# Designing a nanobody against Cas2

The target is the CRISPR-associated endonuclease Cas2 from an unclassified Methanobrevibacter. The binding site spans a helix (Arg44 to Lys52), a loop (Leu55 to Asp60) and a strand (Ser61 to Pro66). Every structure and outcome here is computed rather than measured.

Target sequence: MLTVVVYDITDNTSRSYLIKKLQFYGLKRLQKSVFIGYLENIERSNLASDIKTFLSNDSDSIVIFPLCENCKKSILLEGDADIPHDNLTYRFL

Starting nanobody: EVQLQASGGGLVQAGGSLRLSCAASGRTISDYPMAWFRQAPGKEREFVTAIEGVGGSTSYTDSVKGRFTISRDNAKNTVYLEMNSLKPEDTAVYYCATSGGIVVSRKFPKEIFAYWGQGTQVTVSS

Predicted starting complex, target first:
């Protein structure tokens, strides 16, 4: 399922570790503080558990949006951004 | 579609106990924050308690600390509110709520709650 991750992390070191974790899950940067890619339900749950340690204070947050196919079709893009295509090869790894 | 069904309300004497249930459908709730709010007649809806999706940490408004307990049963896709030592001031319609996304945060402002049950009436007589 297409998954969007949005974050607001104040500490630079914590934010850098978060970005590396998101990339480890195969997510790509969509824009500043926004990553996107395809995750299975178990991968998304594991990601949510893994990233909690990167909260550095009470104002930090990370939100994960699983998007259904109809929700994906409703995304409006302006500027230099692209929604990744679903690659079934990644689903079999 | 996410739907929440609150139940278990009723009339109880002061000092009594009730257990509210919030059954969810259309989503597995295990990763999402769940909350209880309440609204007394003529007042705004106020936060009562929440449980995190990740880690299961709980928070309570001061007036219910030590009396109310939130819990979650992921197998039943249901959240509970155990209410003990009830007071007339606890009289309200109780609403359960969940977020639009999986929120990983230390705080859960009410603005993150996108889905609401229709509520269940709790009445505490003196």
């Amino acid at each position: 399922m297409l998954t969007v991750v949005v974050y607001d992390i104040t500490d630079n070191t914590s934010r850098s570790y978060l970005i590396k974790k998101l990339q480890f899950y195969g997510l790509k940067r969509l824009q500043k503080s926004v990553f996107i890619g395809y995750l299975e339900n178990i991968e998304r749950s594991n990601l949510a558990s893994d990233i909690k340690t990167f909260l550095s204070n009470d104002s930090d947050s990370i939100v994960i949006f699983p998007l259904c196919e109809n929700c994906k079709k409703s995304i409006l893009l302006e500027g230099d951004a692209d929604i990744p295509h679903d690659n079934l090869t990644y689903r079999f790894l | 579609e996410v739907q929440l069904q609150a139940s278990g309300g009723g009339l109880v004497q002061a000092g009594g106990s009730l257990r509210l249930s919030c059954a969810a459908s259309g989503r597995t709730i295990s990763d999402y924050p769940m909350a209880w709010f309440r609204q007394a007649p003529g007042k705004e809806r106020e936060f009562v308690t929440a449980i995190e999706g990740v880690g299961g940490s709980t928070s309570y408004t001061d007036s219910v600390k030590g009396r109310f307990t939130i819990s979650r049963d992921n197998a039943k896709n249901t959240v509970y509110l155990e209410m003990n030592s009830l007071k007339p001031e606890d009289t309200a319609v109780y609403y359960c709520a969940t977020s639009g996304g999986i929120v990983v945060s230390r705080k859960f402002p009410k603005e993150i709650f996108a889905y609401w049950g229709q509520g269940t009436q709790v009445t505490v007589s003196s």

Residues are numbered sequentially along each chain, not by an antibody scheme. Each design makes a substitution in the reference, meaning the best nanobody so far, initially the starting one.

## 1. Tyrosine 32 to leucine

The binder's Tyr32, in CDR1, only grazes the target's Pro66. Does changing it to leucine leave Cas2 bound more firmly than the reference does?

No, far less firmly, by prediction. No reliable binding pose emerges. So light a contact hardly explains the loss; the ring may help support the binder's own loops.

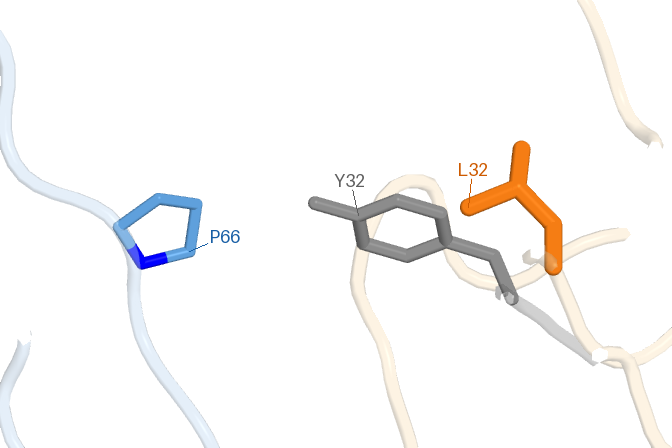
Tyrosine 32 to leucine beside Pro66, with the old side chain gray, the new one orange and target residues blue. The close-ups each come from a single predicted structure, whose polar contacts are dashed; the text counts only contacts that most of the models share.

## 2. Lysine 107 to arginine

The binder's Lys107, in CDR3, rests against the target's Asp58. Suppose you need a binder at least as good as the reference: does arginine here clear that bar?

Yes, it roughly matches it in predicted binding, though the reference is kept. Arg107 also rests on Asp58, and either long, positive side chain probably suits this acidic neighbor.

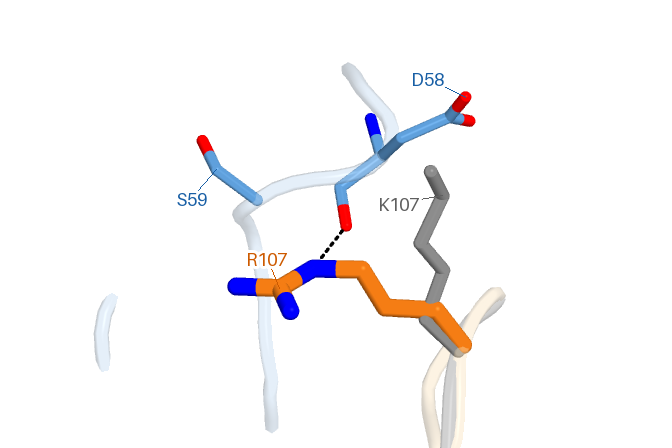
Lysine 107 to arginine, with the target's Asp58 and Ser59.

## 3. Glutamate 52 to leucine

The binder's Glu52, in CDR2, forms a salt bridge with the target's Lys52. In what direction, if any, would leucine here move binding?

Sharply downward, the prediction says. The binder finds no convincing placement, probably because leucine offers no charge to pair with the lysine.

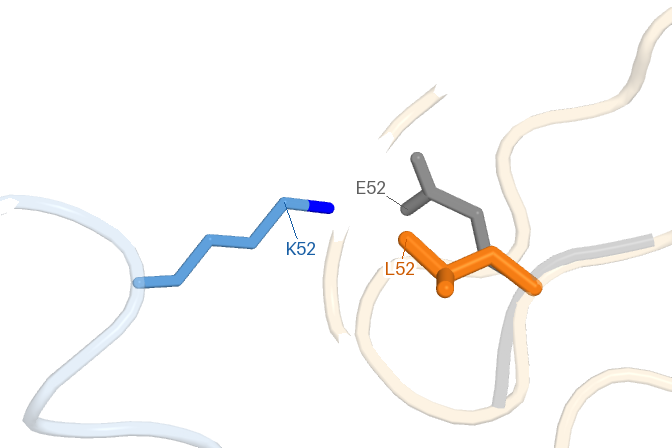
Glutamate 52 to leucine, laid onto the earlier design's pose, with the target's Lys52.

## 4. Isoleucine 102 to leucine

The binder's Ile102, in CDR3, lies against the target's Arg44 and Ile64 and hydrogen-bonds to Ile64, backbone to backbone. Would leucine hold Cas2 more firmly?

No, the modelled hold is much weaker, and the pose becomes uncertain. Leucine is the same size, but isoleucine branches next to the backbone, which may favor the extended shape needed for strand pairing.

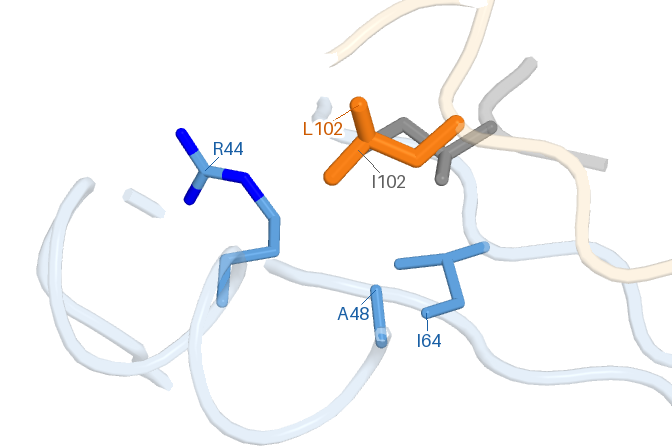
Isoleucine 102 to leucine, with the target's Arg44, Ala48 and Ile64.

## 5. Glutamate 52 to glutamine

Changing the binder's glutamate 52 to glutamine puts an amide in place of the acid that pairs with the target's Lys52. Does this design at least equal the reference?

No, it is predicted to fall far short, with no dependable pose. Glutamine keeps nearly the same shape, so the missing charge is the likely cause.

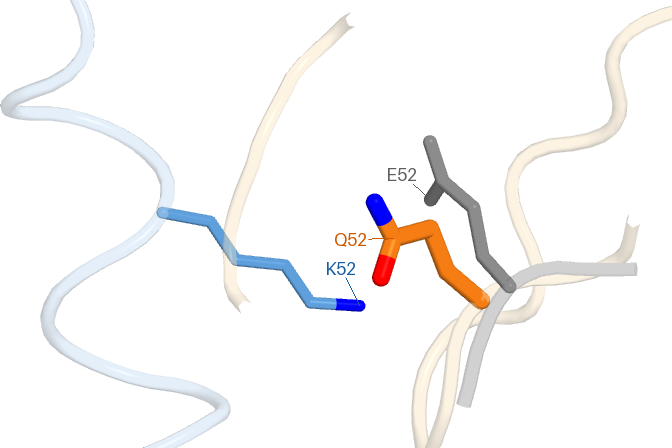
Glutamate 52 to glutamine, with the target's Lys52.

## 6. Isoleucine 102 to methionine

Which way, if any, does binding move when the binder's isoleucine 102, which touches the target's Arg44 and Ile64, becomes methionine?

Downward in the prediction, though less steeply than with leucine. The placement is again uncertain. Flexible methionine may adapt somewhat better, but it too lacks isoleucine's branch near the backbone.

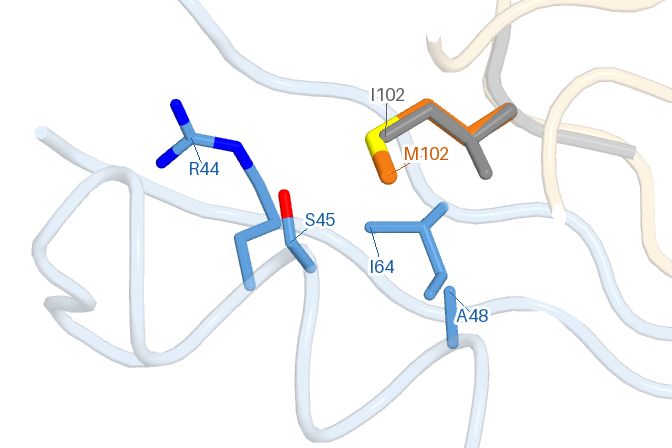
Isoleucine 102 to methionine, with the target's Arg44, Ser45, Ala48 and Ile64.

## 7. Lysine 107 to aspartate

Changing the binder's lysine 107 to aspartate reverses the charge resting on the target's Asp58. Is Cas2 then bound more firmly?

No, less firmly, as computed. Asp107 only brushes Asp58. Its shorter reach and the repulsion between like charges could both contribute.

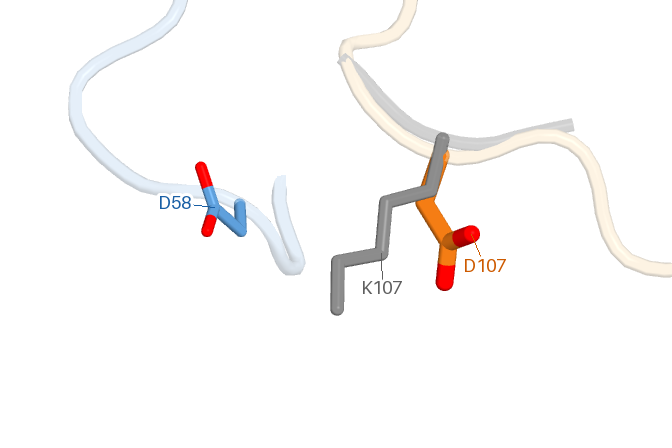
Lysine 107 to aspartate, with the target's Asp58.

## 8. Arginine 106 to serine

The binder's Arg106, in CDR3, lies along the target's Leu55, Asn57 and Asp58, hydrogen-bonding to the Leu55 backbone and forming a salt bridge with Asp58. Does a serine design meet the reference's standard?

No, predicted binding is far poorer, and no trustworthy pose appears. Short, neutral serine presumably can neither span this loop nor answer its charge.

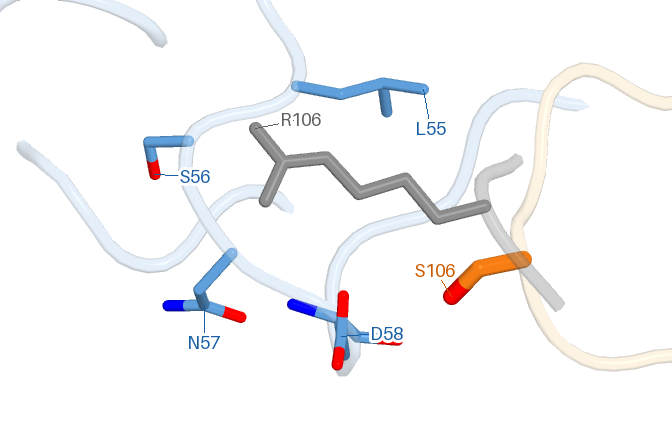
Arginine 106 to serine, with the target's Leu55, Ser56, Asn57 and Asp58.

## 9. Glycine 55 to leucine

The binder's Gly55, in CDR2, makes only glancing contact with the target's Lys52. In what direction, if any, would leucine shift binding?

Steeply downward, according to the prediction, which leaves the binder's placement unresolved. The added bulk may crowd the interface, or the loop may need a backbone bend that glycine makes easily.

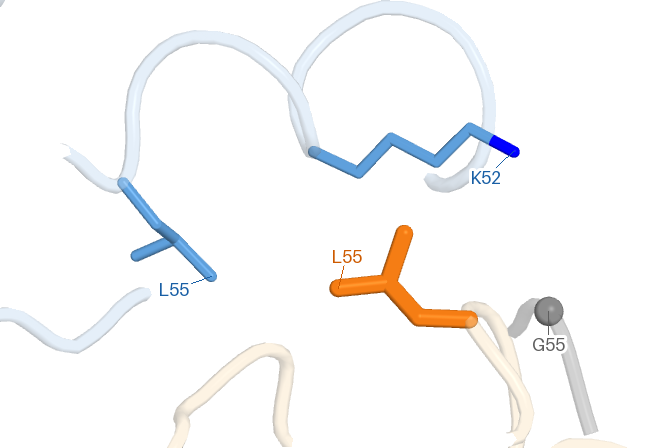
Glycine 55 to leucine, with the target's Lys52 and Leu55.

## 10. Valine 104 to glycine

The binder's Val104, in CDR3, nestles against the target's Ala48, Ile51 and Lys52, and its backbone hydrogen-bonds to that of Ile62. Does glycine give a firmer hold?

No, the expected hold is far weaker, with no credible pose. Removing the side chain probably leaves a hydrophobic gap against the helix and loosens the paired backbone.

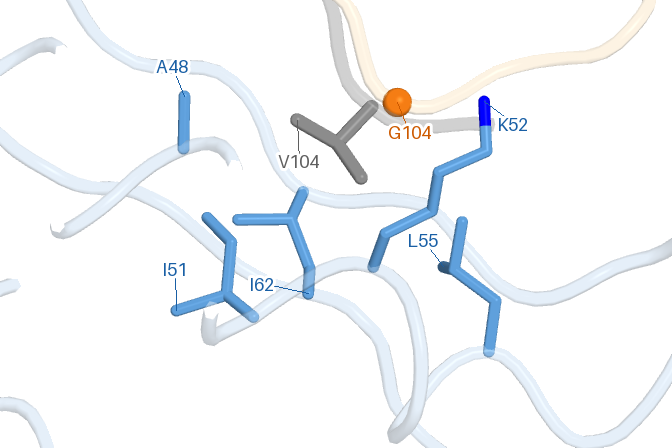
Valine 104 to glycine, with the target's Ala48, Ile51, Lys52, Leu55 and Ile62.

## 11. Arginine 106 to glutamine

The binder's arginine 106, which engages the target's Leu55, Asn57 and Asp58, becomes glutamine. Is this design at least as good as the reference?

No, it falls short in predicted binding, though by less than serine. Gln106 still touches Asp58, and the binder's Val104 gains contact with Leu55, but the salt bridge and the hydrogen bond to Leu55 disappear. Glutamine's length seems to preserve part of arginine's role.

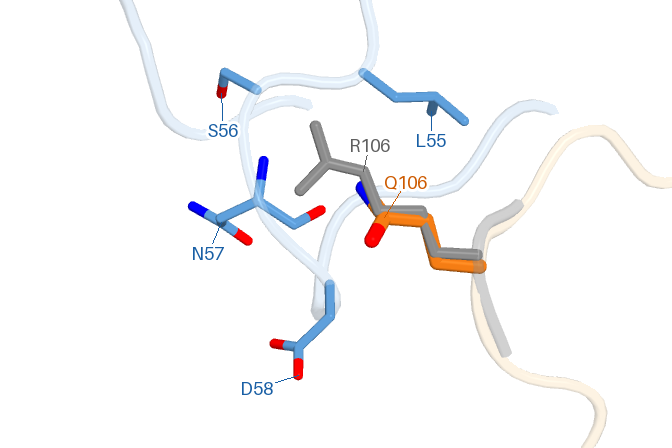
Arginine 106 to glutamine, with the target's Leu55, Ser56, Asn57 and Asp58.

## 12. Serine 105 to glycine

The binder's Ser105, in CDR3, sits against the target's Ser61. Where, if anywhere, does glycine take binding?

Far downward, by prediction, and the complex has no well-defined arrangement. Glycine removes the side chain and adds flexibility, which may unsettle the neighboring Val104 and Arg106 of the binder.

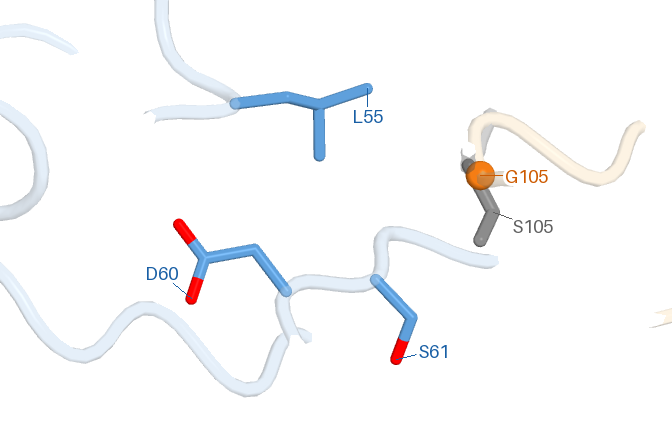
Serine 105 to glycine, with the target's Leu55, Asp60 and Ser61.

## 13. Glutamate 52 to tyrosine

The binder's glutamate 52, salt-bridged to the target's Lys52, becomes tyrosine. Does that leave Cas2 more firmly bound?

No, much less firmly in the model, which settles on no reliable pose. Aromatic rings can interact with lysine, but tyrosine fares like leucine and glutamine, again suggesting a need for negative charge.

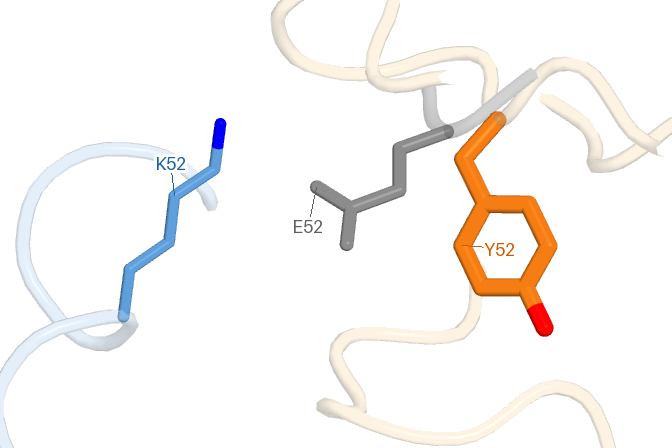
Glutamate 52 to tyrosine, with the target's Lys52.

## 14. Glycine 100 to alanine

The binder's Gly100, in CDR3, has no consistent contact with Cas2. Does an alanine design reach the reference's level?

Yes, it is predicted to surpass it, and it becomes the new reference. Ala100 lightly touches the target's Phe65. That contact alone seems too faint to explain the gain; alanine may also steady the loop leading into the paired strand.

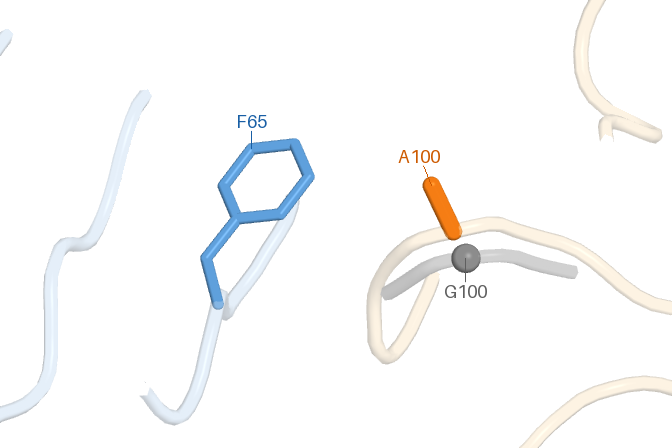
Glycine 100 to alanine, with the target's Phe65.

## 15. Tyrosine 32 to histidine

With Ala100 carried forward, the binder's tyrosine 32, which skims the target's Pro66, becomes histidine. Which way, if any, does binding go?

Strongly downward, as modelled. His32 keeps no lasting contact with Cas2. Since neither leucine nor this smaller ring replaces tyrosine, its full shape may matter for supporting the binder, though the contacts leave this unexplained.

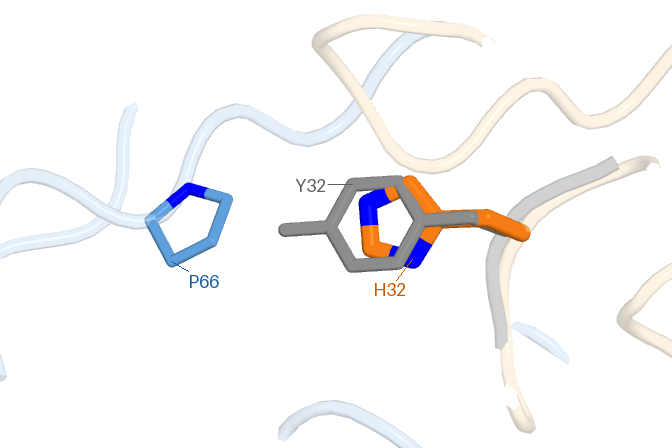
Tyrosine 32 to histidine, with the target's Pro66.

## 16. Serine 105 to phenylalanine

In the current reference, the binder's Ser105 hydrogen-bonds to the backbone of the target's Asp60. Would phenylalanine here bind Cas2 more firmly?

No, far less firmly, the prediction indicates, and no convincing pose is found. The large ring probably does not fit where the target's loop meets its strand.

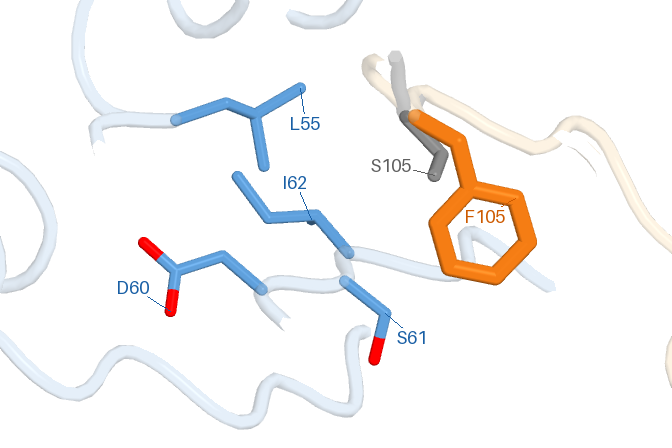
Serine 105 to phenylalanine, with the target's Leu55, Asp60, Ser61 and Ile62.

## 17. Serine 105 to alanine

Changing the binder's serine 105 to alanine removes the hydroxyl from a residue that hydrogen-bonds to the target's Asp60 backbone. Does this design match or beat the reference?

Yes, it beats it in predicted binding and becomes the reference. Ala105 rests against the target's Ser61, without the bond to Asp60. Taken with glycine and phenylalanine, this suggests that a small side chain matters more here than a hydroxyl.

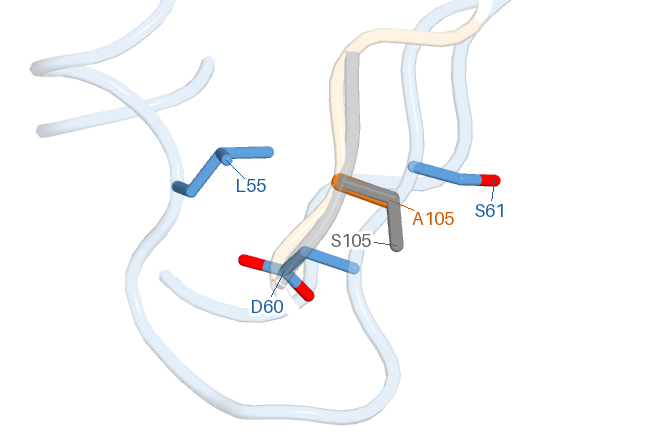
Serine 105 to alanine, with the target's Leu55, Asp60 and Ser61.

## The best design

The best design combines glycine 100 to alanine with serine 105 to alanine. It is predicted to bind far better than the starting nanobody, with moderate confidence in the modelled interface.

Final sequence: EVQLQASGGGLVQAGGSLRLSCAASGRTISDYPMAWFRQAPGKEREFVTAIEGVGGSTSYTDSVKGRFTISRDNAKNTVYLEMNSLKPEDTAVYYCATSAGIVVARKFPKEIFAYWGQGTQVTVSS

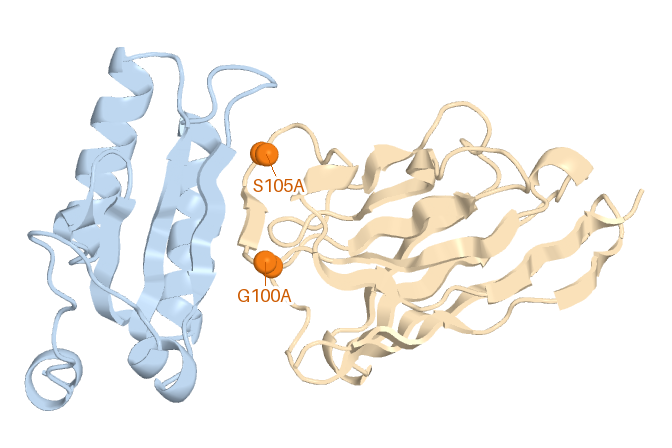
The final complex, with Cas2 pale blue, the nanobody pale orange and the substituted side chains, Ala100 and Ala105, as orange spheres.

## What Cas2 wants from a binder

The predictions favor a CDR3 that pairs with the target's strand at Ile62 and Ile64, with branched, hydrophobic side chains at binder positions 102 (isoleucine) and 104 (valine) facing the helix. They favor charge pairing on either side: the binder's Glu52 with the target's Lys52, and its Arg106 with the target's Asp58, alongside lysine or arginine at 107. Alanine is preferred at binder positions 100 and 105. The binder's Asp31, Val54 and Val103 also contact the target, but are untested.

In the binder, the predictions argue against neutralizing 52 or 106, placing an acid at 107, putting glycine at 104 or 105, or adding bulky groups at 55 or 105. They also discourage replacing Ile102, even with a close relative, or Tyr32, however little it touches the target.